Side-chain changes in a nanobody directed at an amidotransferase domain protein

The target was an Asn/Gln amidotransferase domain-containing protein from unclassified Candidatus Nanohaloarchaea, possibly a single domain of it. The site was largely helical, with methionine and leucine side chains lying among polar and acidic ones. The binder was a 114-residue nanobody, numbered sequentially along its chain. Nothing was measured experimentally: all structures and binding effects were computed predictions.

Target sequence: MDDSQIAEIAIQNQSDLSSEELAVRQANQVEGLQVNDEGEVESFNGDKKEILSQLVEKYEEMMGNVATNLIAEEMKNRDVEASELPEKLSEKI

Starting nanobody: QVQLVESGGGLVQVGGSLRLSCVVSGSVPSLNLMGWYRQAPGKRREMVADIFLNGETDYAGSVKGRFTISRDNAKKTSYLQMNNVKPEDTGVYYCRLISEREYWGQGTQVTVSS

Here is the predicted structure of the unmutated complex.
Amino acid sequence: MDDSQIAEIAIQNQSDLSSEELAVRQANQVEGLQVNDEGEVESFNGDKKEILSQLVEKYEEMMGNVATNLIAEEMKNRDVEASELPEKLSEKI
Amino acid sequence: QVQLVESGGGLVQVGGSLRLSCVVSGSVPSLNLMGWYRQAPGKRREMVADIFLNGETDYAGSVKGRFTISRDNAKKTSYLQMNNVKPEDTGVYYCRLISEREYWGQGTQVTVSS
């Protein structure tokens, strides 16, 4: 699974919890990540694990570790390998 | 057992104000996201307002500037202040909590009359 697809899983999970507009707006605050209004990654420029960690941190800042926990569970359900994930997510699967 | 109990619904005239309350009874680990949704007859349930653990808020475009969500963590309560109500605000209002999982209230009817 490529870097953009993994980021999109996290964005979609948050969109289901809150609004898609809010989830996308928070994702676009991550340096190296650009996301369109439909939640699709348009660019992913930088270190994979650092960008994914910053994305999860944006959601965790808003609603605490339940955001992180639910994203980690979805990664597990999608068979994303722990080695592809930042420590914030891999330690929970 | 956890229950979300809405109160404050009823009849309100166009241009008027109404305040809804939602009390969380029972024990939950945290109040990660508190929100209000509504459903008009024949329509899907839609988000009205969310208030997050960090205090940030989000609103549906149709209510922005007219409705205000707030929360009292000590009382485990969220509030929806509805000002300048319109006929399209008529519907059943449901409170929502995200804690360790998702919880919903039973709903309270709001009817805007001219």

The starting nanobody, which served as the first lead, engaged mainly through CDR2. Its residues 52 to 54 gathered around target Met62 and Met63, and its Asp58 reached target Ser19. Asn32 in CDR1 and Arg96 in CDR3 hydrogen-bonded to the target backbone.

1. The first design combined Leu53Phe and Glu56Thr in CDR2 with Arg96Tyr in CDR3. Leu53 had packed against target Met63 and made a backbone hydrogen bond to Met62, Glu56 had grazed Gln26 and Met62, and Arg96 had bonded to the Leu17 backbone. Predicted affinity decreased sharply, and no reliable pose emerged. Added bulk at 53 or loss of the arginine bond could have been responsible, but the changes were not separated.

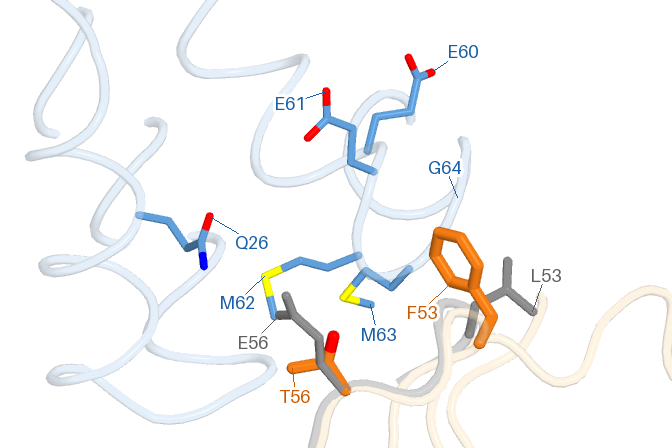
Leu53Phe and Glu56Thr, laid onto the earlier pose near target Gln26, Met62 and Met63, with old side chains gray, new ones orange and target residues blue. Dashes in these pictures mark polar contacts in a single prediction; the text counts only contacts that most of the models share.

2. Leu33Arg, Asp58Ser and Ser99Tyr altered all three CDRs. Leu33 had lightly touched target Leu17 and Met63, Asp58 had hydrogen-bonded to Ser19, and Ser99 had brushed Val66. The result was a large decrease in predicted affinity, with no dependable binding position. Placing a charge beside nonpolar target residues was one possible cause.

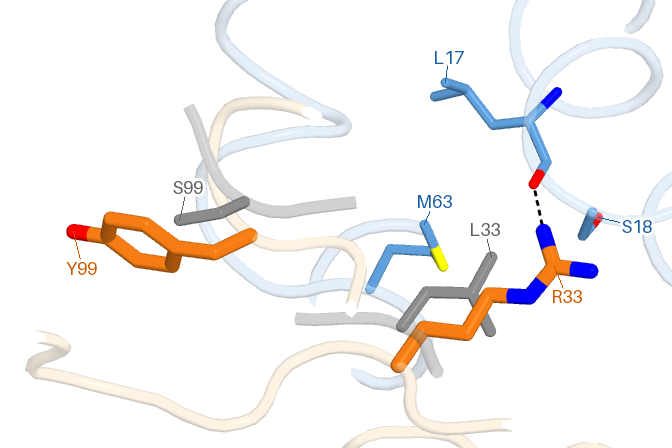
Leu33Arg and Ser99Tyr, with target Leu17, Ser18 and Met63.

3. Phe52Trp enlarged the CDR2 ring that lay against target Ser18, Leu22, Met62 and Met63. Predicted affinity decreased greatly, and the complex could not be modelled with confidence. The indole was probably too large for the space that the phenyl ring had occupied.

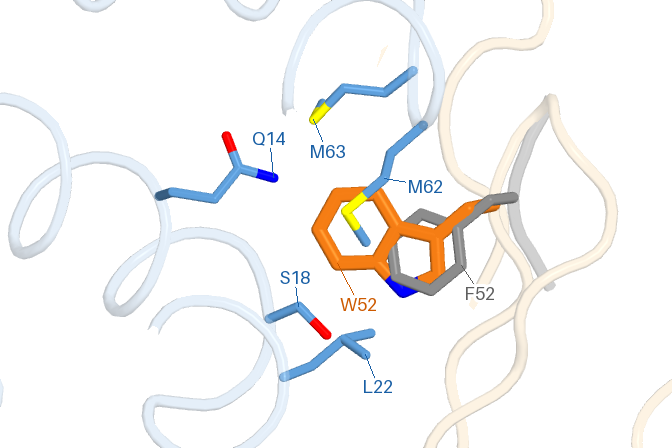
Phe52Trp among target Ser18, Leu22, Met62 and Met63.

4. Asn54Phe replaced a CDR2 residue that packed against target Glu61 and Met62 and shared a backbone hydrogen bond with the latter. This change decreased predicted affinity. Phe54 retained only the Glu61 contact, and binder Asn32 stopped packing against target Met63. The ring seemed to hinder the loop's close approach to the target backbone.

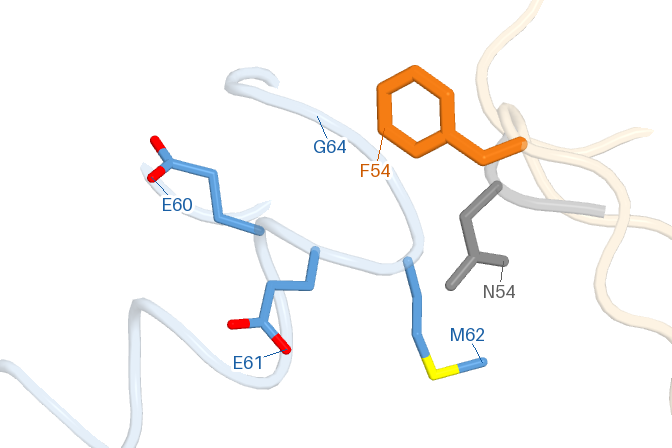
Asn54Phe beside target Glu61 and Met62.

5. Leu33Glu, Asp58Leu and Ser99Leu came next, replacing the light contacts of Leu33 with target Leu17 and Met63, the bond from Asp58 to Ser19, and the touch of Ser99 on Val66. A steep decrease in predicted affinity followed, without a credible pose. A carboxylate in nonpolar surroundings or a leucine unable to bond to serine might each have contributed.

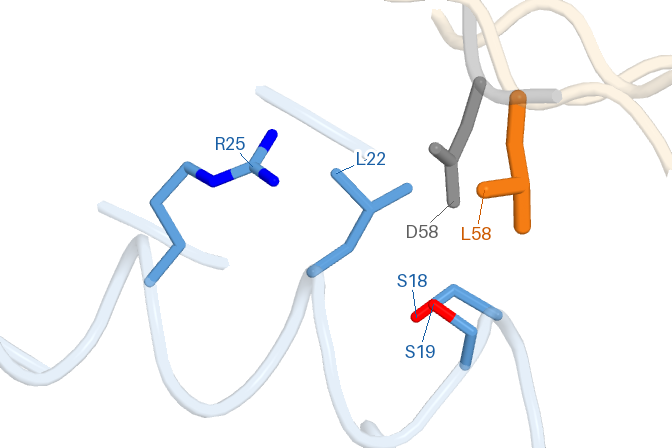
Asp58Leu near target Ser18, Ser19, Leu22 and Arg25.

6. Asp50Asn neutralized a CDR2 side chain that had only grazed target Ser18. Predicted affinity increased, and this design became the current lead. Asn50 itself lay loosely against target Leu17 and Ser18, but its neighbors gained contacts: framework Met47 packed against Ser19, and Asp58 reached both the Ser19 backbone and Leu22. Removing a partly buried charge plausibly let this face settle closer to an acidic target.

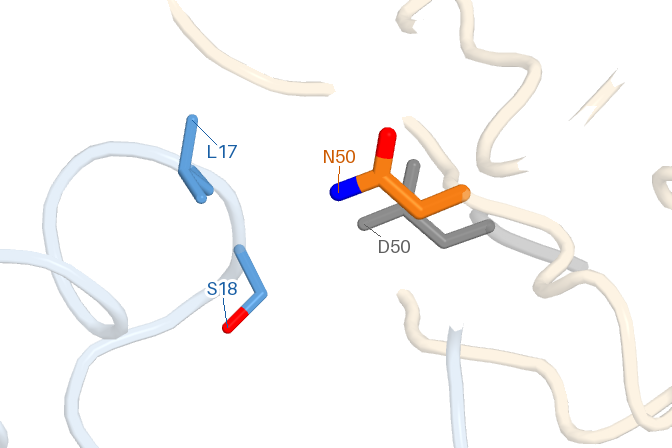
Asp50Asn beside target Leu17 and Ser18.

7. Phe52Ala and Asp58Ala trimmed the ring that contacted target Ser18, Leu22, Met62 and Met63, and the carboxylate that bonded to Ser19 beside Leu22. Predicted affinity decreased. Ala52 touched only Met62, while Ala58 packed against Glu21 and Leu22 without bonding to Ser19. New contacts, including a salt bridge from binder Glu56 to target Arg25, apparently could not offset those losses and the reduced packing of binder Asn32, Met47 and Leu53.

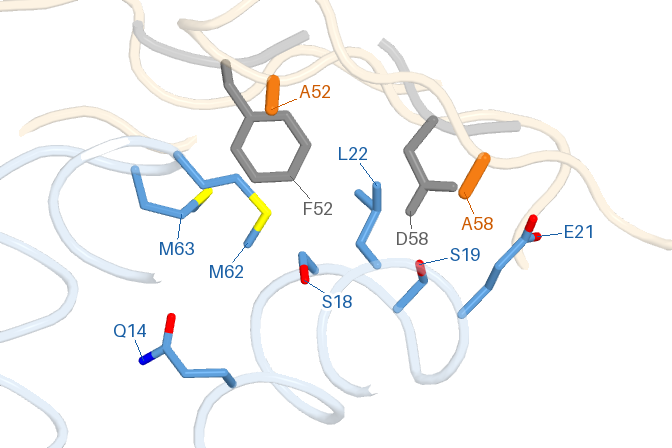
Phe52Ala and Asp58Ala, with target Ser19, Glu21, Leu22, Met62 and Met63.

8. Pro29Ser in CDR1, Glu56Asp in CDR2 and Glu102Leu in CDR3 were made together. Only Glu56 had any regular target contact, lightly touching Gln26 and Met62. An increase in predicted affinity made this design the current lead. Asp56 still grazed Met62, and the other new residues remained clear of the target. Elsewhere, binder Tyr37 bonded to the target Leu17 backbone and Ile98 packed against Leu17. The effect was presumably indirect, and no single change could be credited.

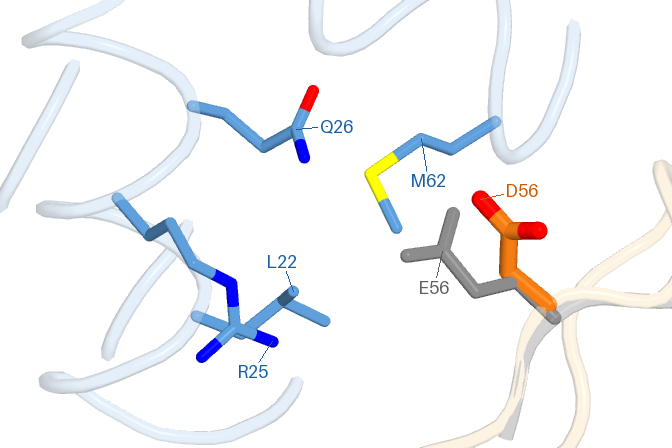
Glu56Asp near target Arg25, Gln26 and Met62.

9. Asn32Leu removed the CDR1 amide that hydrogen-bonded to the backbone of target Met63 and rested against Val66. Predicted affinity showed a large decrease. Leu32 packed against Met63 but could not supply the bond, and binder Leu53 lost its hold on Met62 and Met63, while Phe52 left Ser18. The amide therefore appeared to help position CDR2 as well.

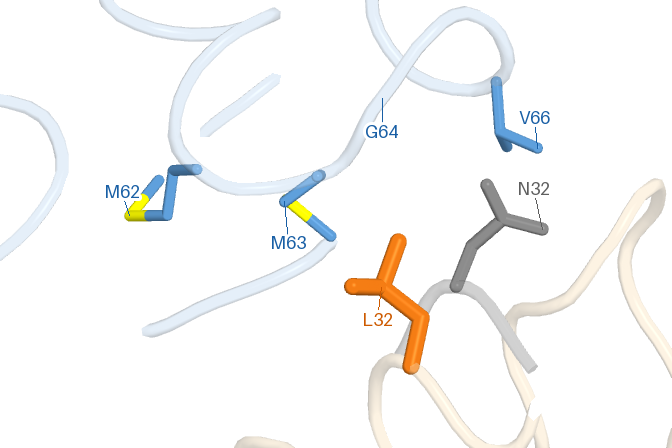
Asn32Leu beside target Met62, Met63 and Val66.

10. Asn54Trp altered the residue that lay against target Met62 and bonded to it backbone to backbone. The change brought a marked decrease in predicted affinity. Trp54 merely skimmed Glu61 and Met62, and binder Asn32 and Phe52 both lost packing. As with phenylalanine, the backbone bond disappeared, suggesting that a bulky ring held the loop away.

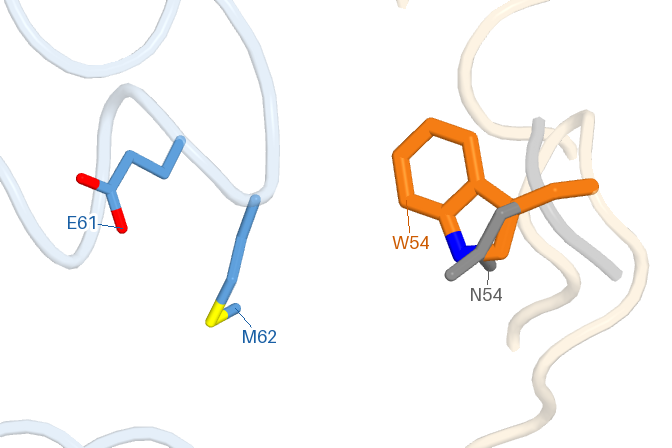
Asn54Trp near target Glu61 and Met62, with the old binder laid onto the new pose.

11. Asn54Tyr, Asp58Ala and Ser99Leu changed residues that had met target Met62, Ser19 with Leu22, and Val66, respectively. Predicted affinity decreased substantially. Tyr54 only grazed Glu61, Ala58 had no lasting contact, and Leu99 stayed at the edge of Val66. Binder Leu102 gained target Leu17, but Asn32 lost Met63 and Val66. This fitted the other aromatic changes at 54, although losing Asp58 could also have mattered.

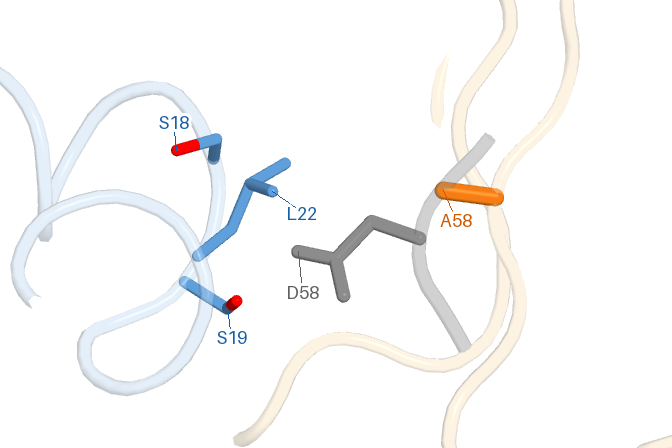
Asp58Ala near target Ser18, Ser19 and Leu22.

12. Leu33Trp enlarged a CDR1 side chain that by now packed against target Leu17 and Met63. There was a large decrease in predicted affinity. Trp33 contacted Ser18, Met62 and Met63 and bonded to the Met62 backbone, but the nanobody shifted. Binder Phe52 lost target Ser18 and Met62, and Asn32 lost Val66. The indole seemed to win its own contacts by displacing its neighbors.

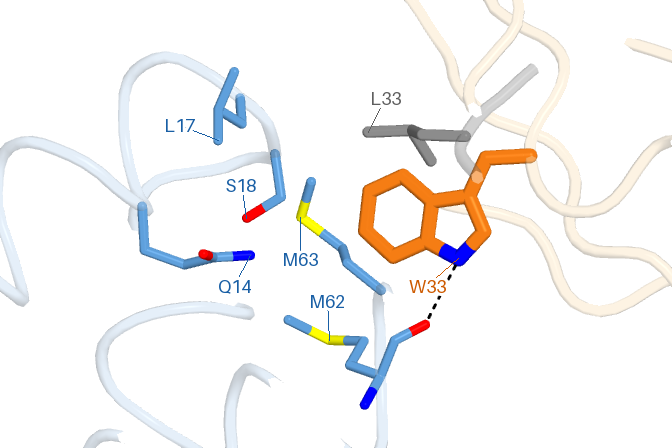
Leu33Trp among target Leu17, Ser18, Met62 and Met63.

13. Asn32Leu, Asn50Val and Phe52His were combined. Asn32 had bonded to the target Met63 backbone, Asn50 had brushed Leu17 and Ser18, and Phe52 had spanned Ser18, Leu22, Met62 and Met63. Predicted affinity decreased steeply. In a shifted pose, Leu32 lay on both methionines, Val50 grazed Ser18 and Leu22, and His52 bonded to the Met62 backbone. Binder residues 53 and 54 lost their backbone bonds, and Asp58 approached the like charge of target Glu21. Asn32Leu, costly on its own, probably explained part of the decrease.

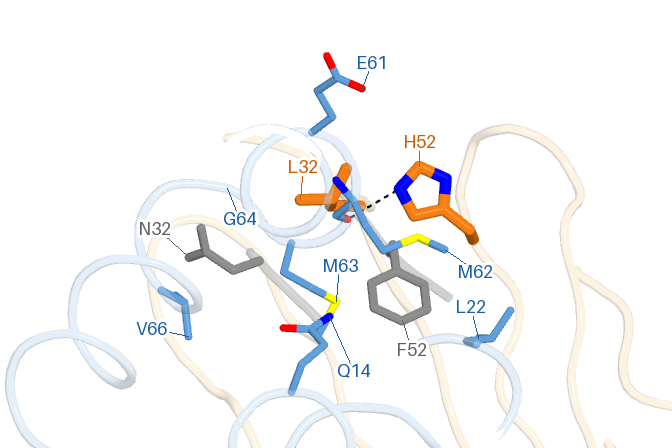
Phe52His and Asn32Leu, with target Leu22, Met62, Met63 and Val66.

14. Leu53Ile was paired with Ser99Asn. Leu53 had bonded to the target Met62 backbone and packed against Met63, whereas Ser99 had only brushed Val66. Predicted affinity increased, and the design took over as the current lead. Ile53 preserved the leucine's contacts, and Asn99 lightly touched Val66 and Leu70. Binder Asn54 gained a hydrogen bond to the target Glu61 backbone and Glu100 gained one to Asn69, although Ile98 left Val66. Either change might have adjusted the loops to allow these bonds.

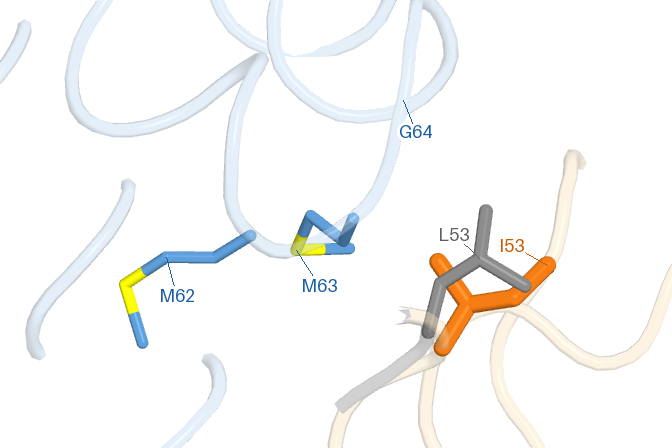
Leu53Ile beside target Met62, Met63 and Gly64.

15. Phe52Tyr added a hydroxyl to the ring lying against target Leu22, Met62 and Met63. Small as it was, the change greatly decreased predicted affinity. Tyr52 kept those contacts and reached Ser18, but binder Asn50 and Asp58 lost the hydrogen bonds they had by then formed to that serine, and Glu100 lost Asn69. The hydroxyl likely crowded an already satisfied polar site.

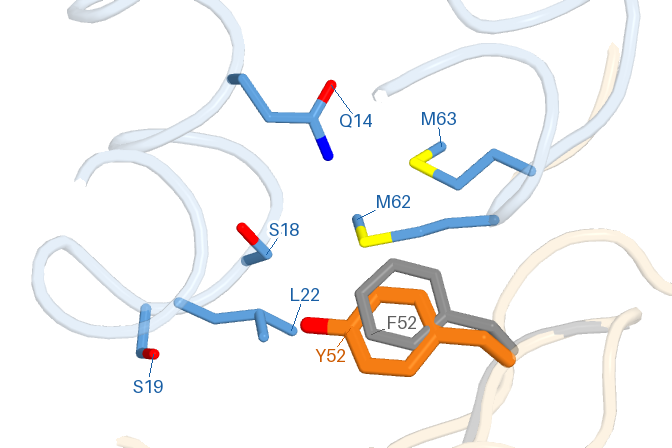
Phe52Tyr among target Ser18, Leu22, Met62 and Met63.

16. Asn32Met put a flexible, nonpolar chain in place of the amide that bonded to the target Met63 backbone beside Val66. Predicted affinity decreased sharply. Met32 found no stable contact, and binder Leu33, Asn50 and Asn54 lost interactions with target Leu17, Ser18 and Glu61, respectively. As with leucine, removing this hydrogen bond seemed to loosen the wider interface.

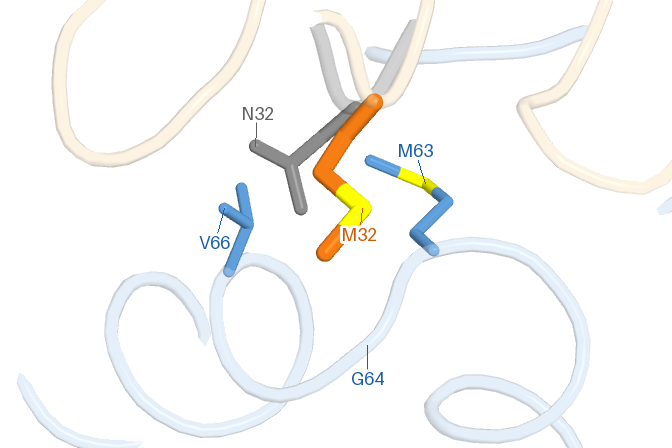
Asn32Met near target Met63, Gly64 and Val66.

17. Asp58Ile replaced the carboxylate that hydrogen-bonded to target Ser18 and Ser19, including the Ser19 backbone, and packed against Leu22. The decrease in predicted affinity was large, and no trustworthy pose remained. Made alone, this change suggested that hydrophobic bulk could not substitute for bonding to the serines.

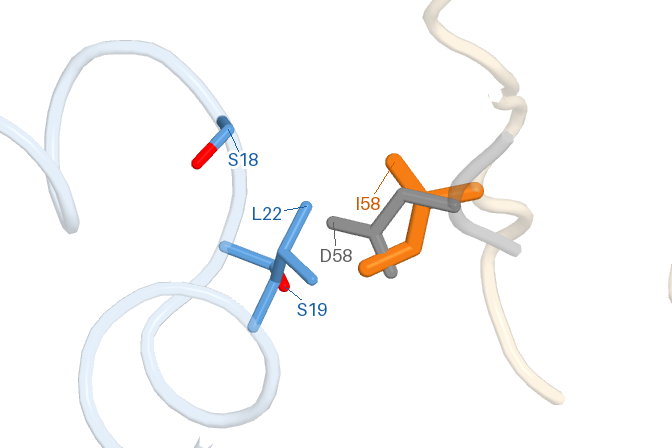
Asp58Ile near target Ser18, Ser19 and Leu22.

18. Asn32Asp, Asn50Gln and Asn99Val replaced asparagines that had bonded to the target Met63 backbone, bonded to Ser18, and brushed Val66 and Leu70, respectively. Predicted affinity decreased heavily, and the pose was uncertain. Aspartate lacks the amide's hydrogen-bond donor and glutamine may have been too long, but their separate effects remained unknown.

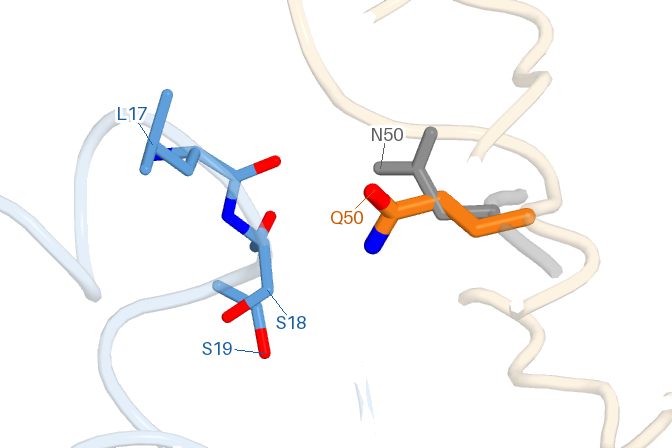
Asn50Gln near target Leu17, Ser18 and Ser19.

Design 14 was the best overall, with a confidently modelled interface and a large increase in predicted affinity over the start. It carried Pro29Ser, Asp50Asn, Leu53Ile, Glu56Asp, Ser99Asn and Glu102Leu.

Final nanobody: QVQLVESGGGLVQVGGSLRLSCVVSGSVSSLNLMGWYRQAPGKRREMVANIFINGDTDYAGSVKGRFTISRDNAKKTSYLQMNNVKPEDTGVYYCRLINERLYWGQGTQVTVSS

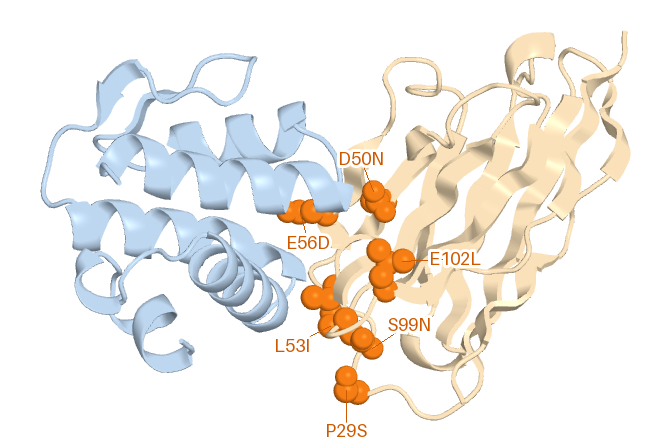
The final complex, with the target pale blue, the binder pale orange and side chains that differ from the start as orange spheres.

Against this target, the predictions favored a closely fitted nonpolar center bordered by short polar side chains. At the center, binder Phe52 covered target Leu22, Met62 and Met63, supported by aliphatic residues at 33 and 53. Binder Asn32, Ile53 and Asn54 hydrogen-bonded to the target backbone from Glu61 to Met63. At target Ser18 and Ser19, the favored partners were a neutral amide at binder position 50 and aspartate at 58, with Met47 packed alongside. In CDR3, Arg96 and Ile98 met target Leu17 and Glu100 met Asn69, although their individual contributions were not isolated.

The predictions argued against a larger or hydroxylated ring at binder position 52, tryptophan at 33, aromatic residues at 54, and nonpolar replacements at 32 or 58. They favored modest changes that preserved these anchors and allowed neighboring residues to make better contact.